Ranking minibinder variants against a tick protein

The target is a putative secreted protein from the tick Ixodes ricinus.

Target sequence: MIAALFLVIQLLGQSESQTILCDGDFPNATEVMVKLPRTYRLQSAFNVSNLDCVYQVFYNITHRNKTYKKYNLVYMYTVKKYKDFQDQPFYVRGVENYTIILAYKPDEYFQPEKKELILYSDKETCMVTKDPNSHFTSNVCSLLVTEASFYDPRKECTQAFIRHCGHAAYNFTSISRCVNRTDYN

Starting binder, 71 residues: MRRRHFESADGSPFNFQAFVALLDYFDKNFEDDDPLASPRIKQEAFDYMKKNFPDLSDAFLRSLIDDVTDR

Here is the predicted structure of the unmutated complex.
Amino acid sequence: MIAALFLVIQLLGQSESQTILCDGDFPNATEVMVKLPRTYRLQSAFNVSNLDCVYQVFYNITHRNKTYKKYNLVYMYTVKKYKDFQDQPFYVRGVENYTIILAYKPDEYFQPEKKELILYSDKETCMVTKDPNSHFTSNVCSLLVTEASFYDPRKECTQAFIRHCGHAAYNFTSISRCVNRTDYN
Amino acid sequence: MRRRHFESADGSPFNFQAFVALLDYFDKNFEDDDPLASPRIKQEAFDYMKKNFPDLSDAFLRSLIDDVTDR
């Protein structure tokens, strides 16, 4: 009886220990945002073949008359012969360890929230992020990289994407439409 | 009339997967010279999107379709 209970506890412990934390997993989200303010999507767990490139910009500035700092996502897309963009500003209303709490409006308290988990970052060239709950979307899991590393990403970054997201459903091949855009807070 | 931010008529937040699905739908089902902004094509797109995203509001789906098709 006691030996059987110990065996069950040991098996449960082994199952939990198979969730191995690697170096750079679940980092401090504030540090990542500050160190990687402009990043480009390289890999996605969701098929996005109509998107030419995607980037995001964190503005660590409080000079605007806004309660929350801006985190803008920009989607450059092509539909038939039309090329256009869509941006979605988010606003950082808080950070809880590796979790960013994003609001859709810059200064309202009562509004829907979006969570963004930073599952991995080397704090130099890349981060792996995920939306863990999508009343509005299914799980979106992505590898984002700096401009300098887009065409030659570190192995640790692509391995971290596989570890947290699984295999890529889509790989972006160019950021040429994204790198020349100017964004202001 | 360049759009900087998505706005749904009912205030619903942007849904990335619905957006990508709509882009894919237009690429697969229409030719380059089809008038995507026509009421018929918008209704066909709405029916497709509602079938695949039944939990998203009608106002959101129509706003999203208008965002992609109107110039």

The site includes the target's strand residues R41, Y75 to V79 and Y82 to P89, along with nearby loops carrying F46, N50, L51 and K80. All structures and changes in binding described here come from computation, not experiment.

Problem 1. What does P13F, in a binder loop, do?

Solution. P13F leaves predicted binding about the same and is not kept. Neither the rigid proline nor the aromatic replacement gives a reliably placed binder, so there are no contacts to compare.

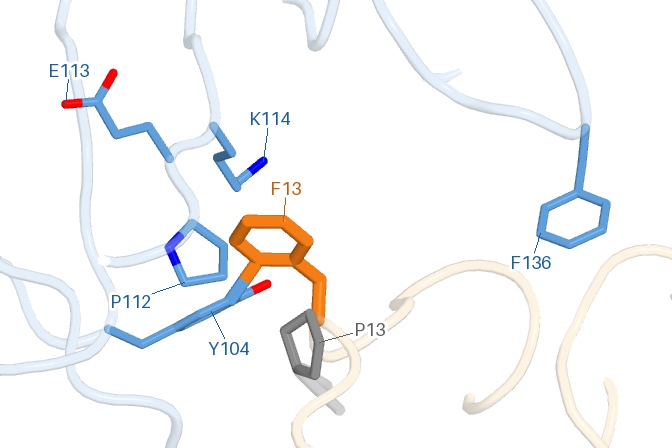
P13F near target Y104, P112 and F136, with the old side chain gray, the new one orange and target residues blue. These views use one predicted model apiece and draw its polar contacts as dashes; a bond that most other predictions lack is treated as absent in the text.

Problem 2. How does the neighboring loop mutation F14D fare?

Solution. F14D is predicted to weaken binding, so F14 stays. Trading a hydrophobic ring for a charge may remove useful surface, but the placement of both versions is uncertain.

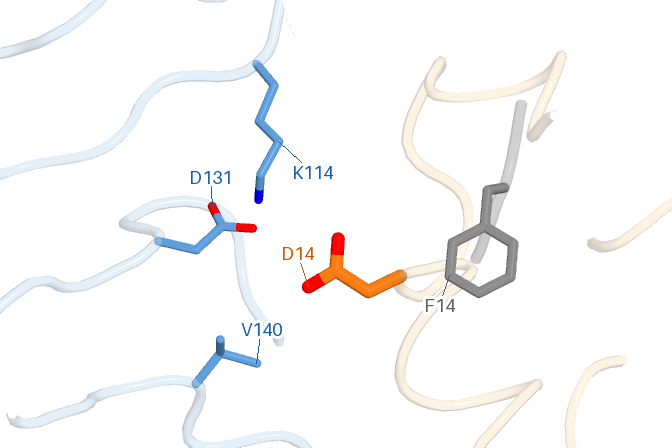
F14D near target K114, D131 and V140, with the old binder laid onto the new pose.

Problem 3. What about F14V at the same position?

Solution. F14V is a poorer predicted binder and is dropped. Valine is hydrophobic too, which hints that size or aromatic shape matters, though no dependable pose supports this.

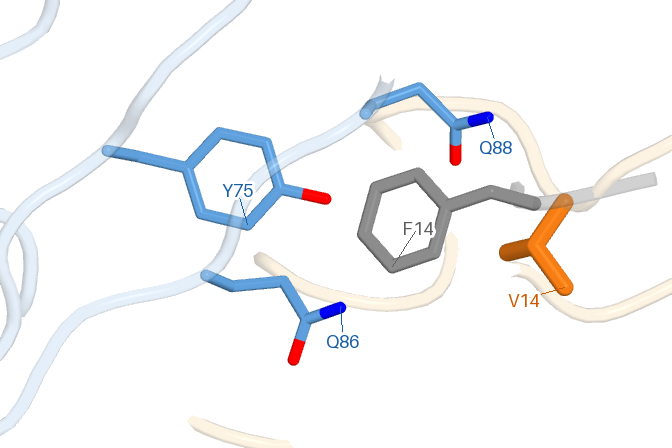
F14V with target Y75, Q86 and Q88.

Problem 4. What follows from L23F in the binder's first helix?

Solution. L23F is predicted to destabilize the complex, and the start remains the working design. Neither version docks with confidence, so contacts cannot explain the loss.

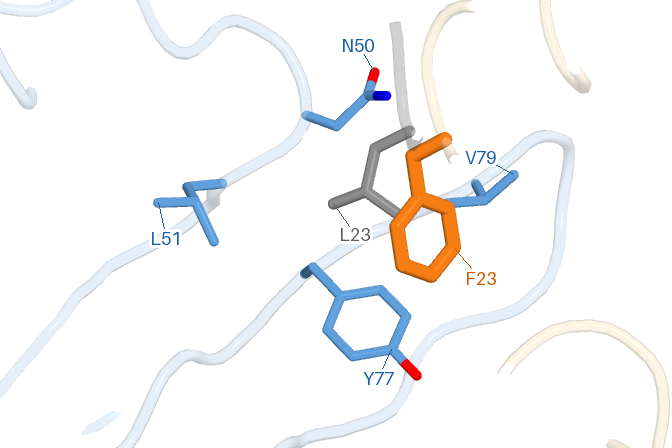
L23F with target N50, L51, Y77 and V79.

Problem 5. How does F16E, also in the first helix, compare?

Solution. F16E is predicted to strengthen binding greatly and becomes the working design. The previously uncertain binder now takes a defined pose, with E16 forming a salt bridge to target R41 while hydrogen bonding to and resting against Y75. A carboxylate can pair with both arginine and a tyrosine hydroxyl in ways phenylalanine cannot, which probably anchors the helix.

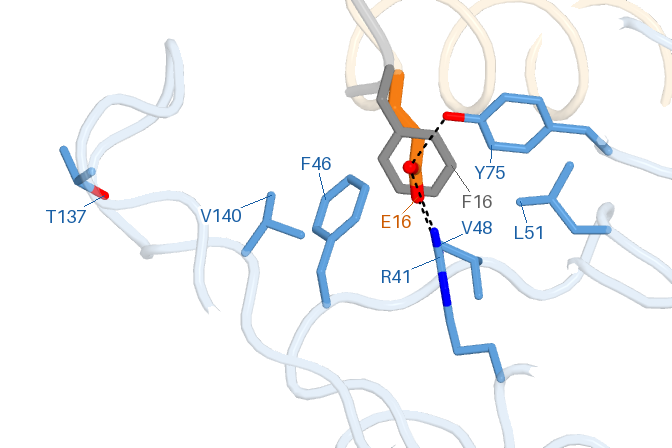
F16E with target R41, F46 and Y75 among the surrounding residues.

Problem 6. What does L23H do to this working design?

Solution. L23H gives a far poorer predicted binder and is discarded. L23 lies against target N50 and Y77, whereas the histidine variant has no reliable placement. A polar ring may fit badly where leucine covers the tyrosine.

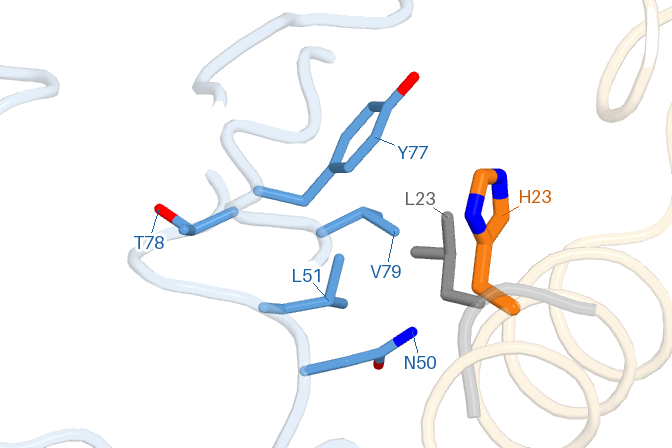
L23H with target N50, Y77 and their neighbors.

Problem 7. What happens with F19Y in the first helix?

Solution. F19Y is predicted to weaken binding, so F19 stays. Both rings contact target Y75, Y77 and Q86, but tyrosine loses L51, as does binder V20. The added hydroxyl may disturb hydrophobic packing, and new contacts elsewhere, including binder Q17 with target S138, apparently do not compensate.

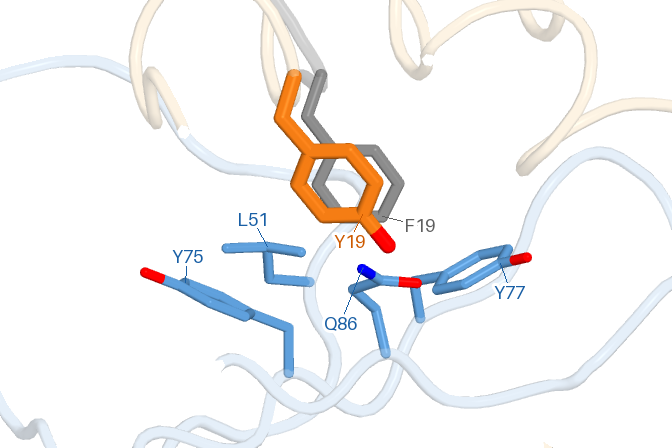
F19Y with target L51, Y75, Y77 and Q86.

Problem 8. What is the effect of the loop mutation E31D?

Solution. With E31D, predicted binding is essentially unchanged, and E31 is retained. Either acid only grazes target K80, so its length probably matters little, although some packing elsewhere is lost.

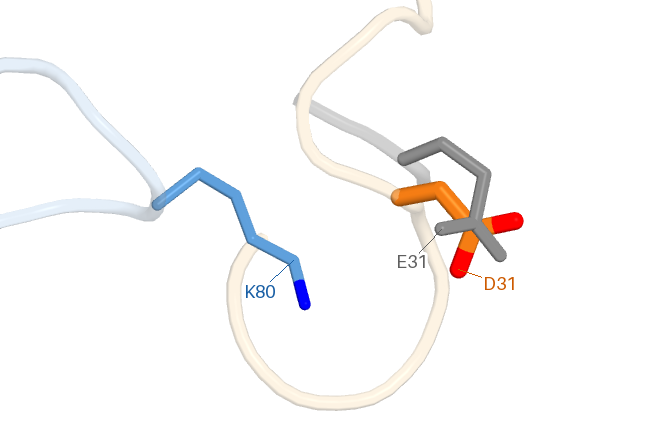
E31D beside target K80.

Problem 9. How does D32T, next along the loop, perform?

Solution. D32T makes no clear difference to predicted binding and is not adopted. D32 touches target K80 and K81 and forms a salt bridge with K80, while threonine keeps only the K81 contact. That bridge may be worth little, or a new hydrogen bond from binder Q17 to target S138 may offset its loss.

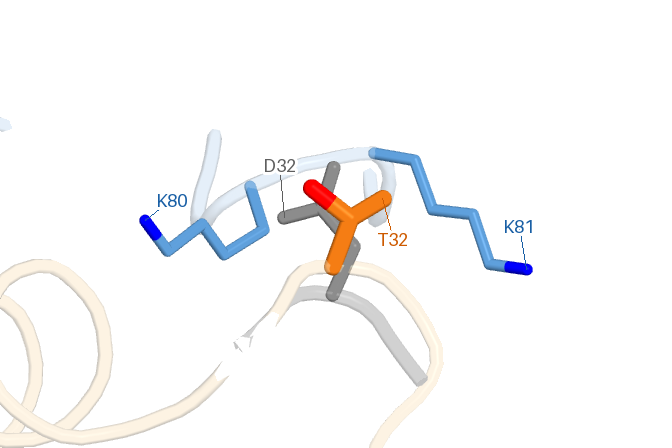
D32T beside target K80 and K81.

Problem 10. What does L23K do in the first helix?

Solution. L23K is predicted to destabilize the complex severely, so leucine stays. Its packing against target N50 and Y77 gives way to an uncertain pose. Together with the phenylalanine and histidine trials, this suggests a preference for a moderately sized aliphatic side chain over rings or charge.

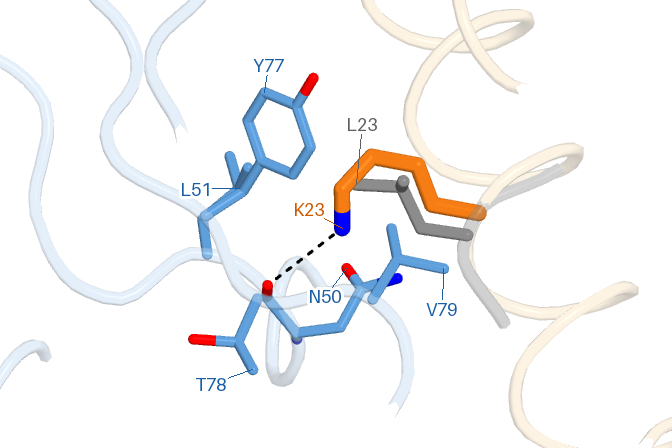
L23K with target N50, Y77 and their neighbors.

Problem 11. How does D27N, further along that helix, fare?

Solution. D27N is a better predicted binder and joins F16E in the working design. D27 offers only a hydrogen bond from its backbone to target K80. N27 keeps this and adds hydrogen bonds to target N50 and the backbone of T78 and K80. The likely reason is that an amide donates as well as accepts hydrogen bonds, whereas a carboxylate only accepts.

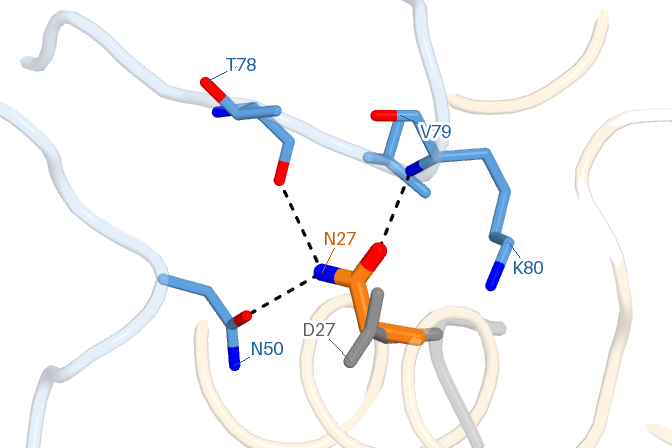
D27N with target N50, T78, V79 and K80.

Problem 12. What results from E16D?

Solution. E16D is predicted to weaken binding and is set aside. Aspartate keeps the hydrogen bond and packing with target Y75 but loses the R41 salt bridge and the F46 contact. The charge is the same, so the shorter reach is the likely cause.

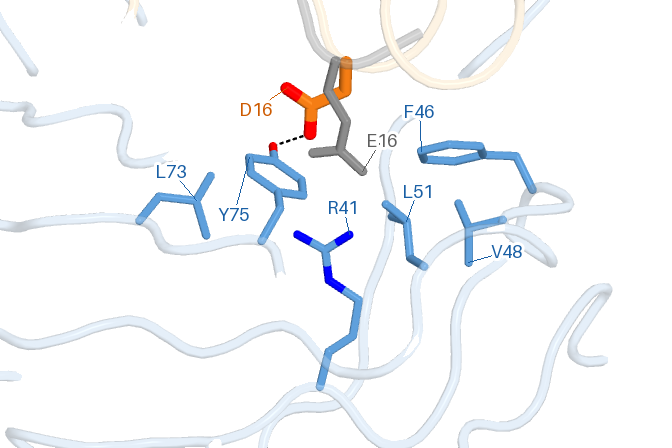
E16D with target R41, F46, Y75 and nearby residues.

Problem 13. What does R3K do in the binder's strand?

Solution. R3K leaves the predicted stability of the complex about level, and R3 stays. Arginine only brushes target F85, while lysine sits near the like charge of target K70. Any repulsion seems too small to matter.

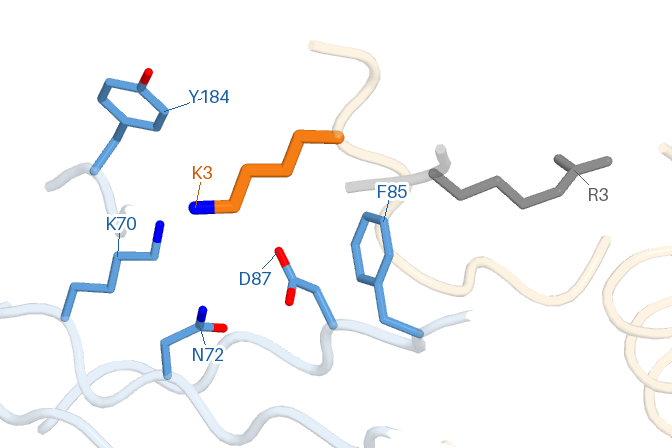
R3K near target K70, F85 and D87, with the old binder laid onto the new pose.

Problem 14. How does D67F, in the third helix, compare?

Solution. D67F is predicted to stabilize the complex greatly and is carried forward. Aspartate's hydrogen bond to target Q86 is replaced by a ring lying against both Y77 and Q86. Covering this surface with a nonpolar group probably pays more than holding a charge there. New contacts from binder M1 to target M76 and F85 may also contribute.

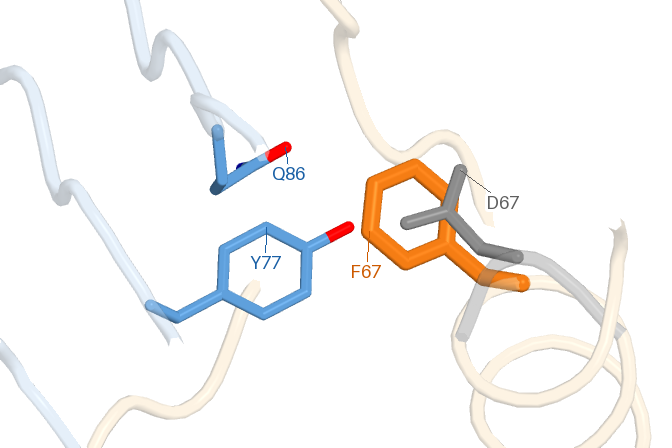
D67F with target Y77 and Q86.

Problem 15. What does F14V do in the present working design?

Solution. F14V again gives a poorer predicted binder and is rejected. F14 spans target Y75, Q86 and Q88. Valine gains a backbone hydrogen bond to Q88 but loses Q86, and binder F19 and F67 lose contact with target Q86 and Y77, respectively. The large ring seems to support a shared patch of packing, consistent with both earlier trials here.

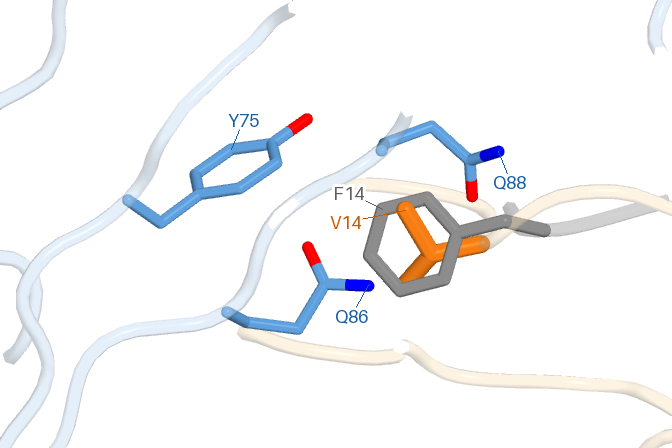
F14V with target Y75, Q86 and Q88.

Problem 16. What is the effect of R3Q in the strand?

Solution. R3Q is about neutral for predicted binding and is not kept. R3 now rests against target R181, despite their like charges, and hydrogen bonds to the backbone of T182. Glutamine keeps the R181 contact and sheds both the repulsion and the bond, changes that may cancel.

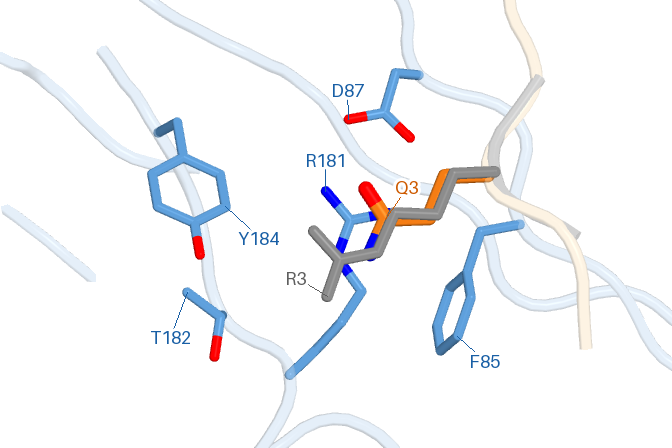
R3Q with target R181, T182 and nearby residues.

The best design of the series is F16E+D27N+D67F, a far better predicted binder than the start, with a confidently modelled interface.

Final sequence: MRRRHFESADGSPFNEQAFVALLDYFNKNFEDDDPLASPRIKQEAFDYMKKNFPDLSDAFLRSLIDFVTDR

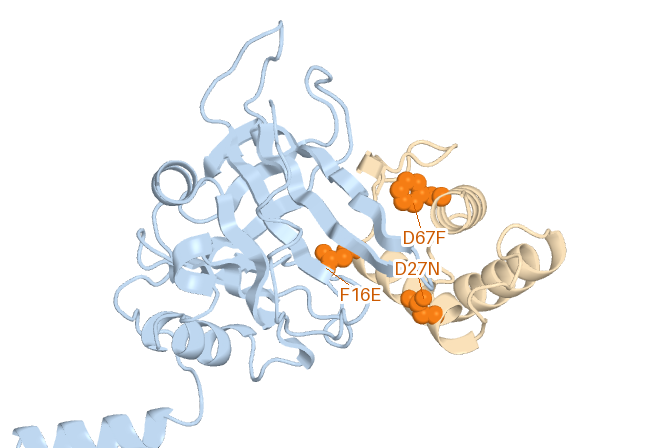
The final complex, with the target pale blue, the binder pale orange and the side chains of F16E+D27N+D67F as orange spheres.

The predictions favor a binder with two well-placed polar groups: a glutamate at position 16, long enough to reach target R41 as well as Y75, and an amide at 27 to bond with target N50 and the backbone of T78 and K80. They also favor nonpolar cover over target Y75, Y77 and Q86, supplied by phenylalanines at 14, 19 and 67 and leucine at 23. The binder's strand pairs through its backbone with target F85 and D87, and the substitutions tried at binder positions 3, 31 and 32 matter little. The changes to avoid, by these predictions, are a smaller side chain at 14, a shorter acid at 16, a hydroxyl on the ring at 19, and a ring or charge at 23.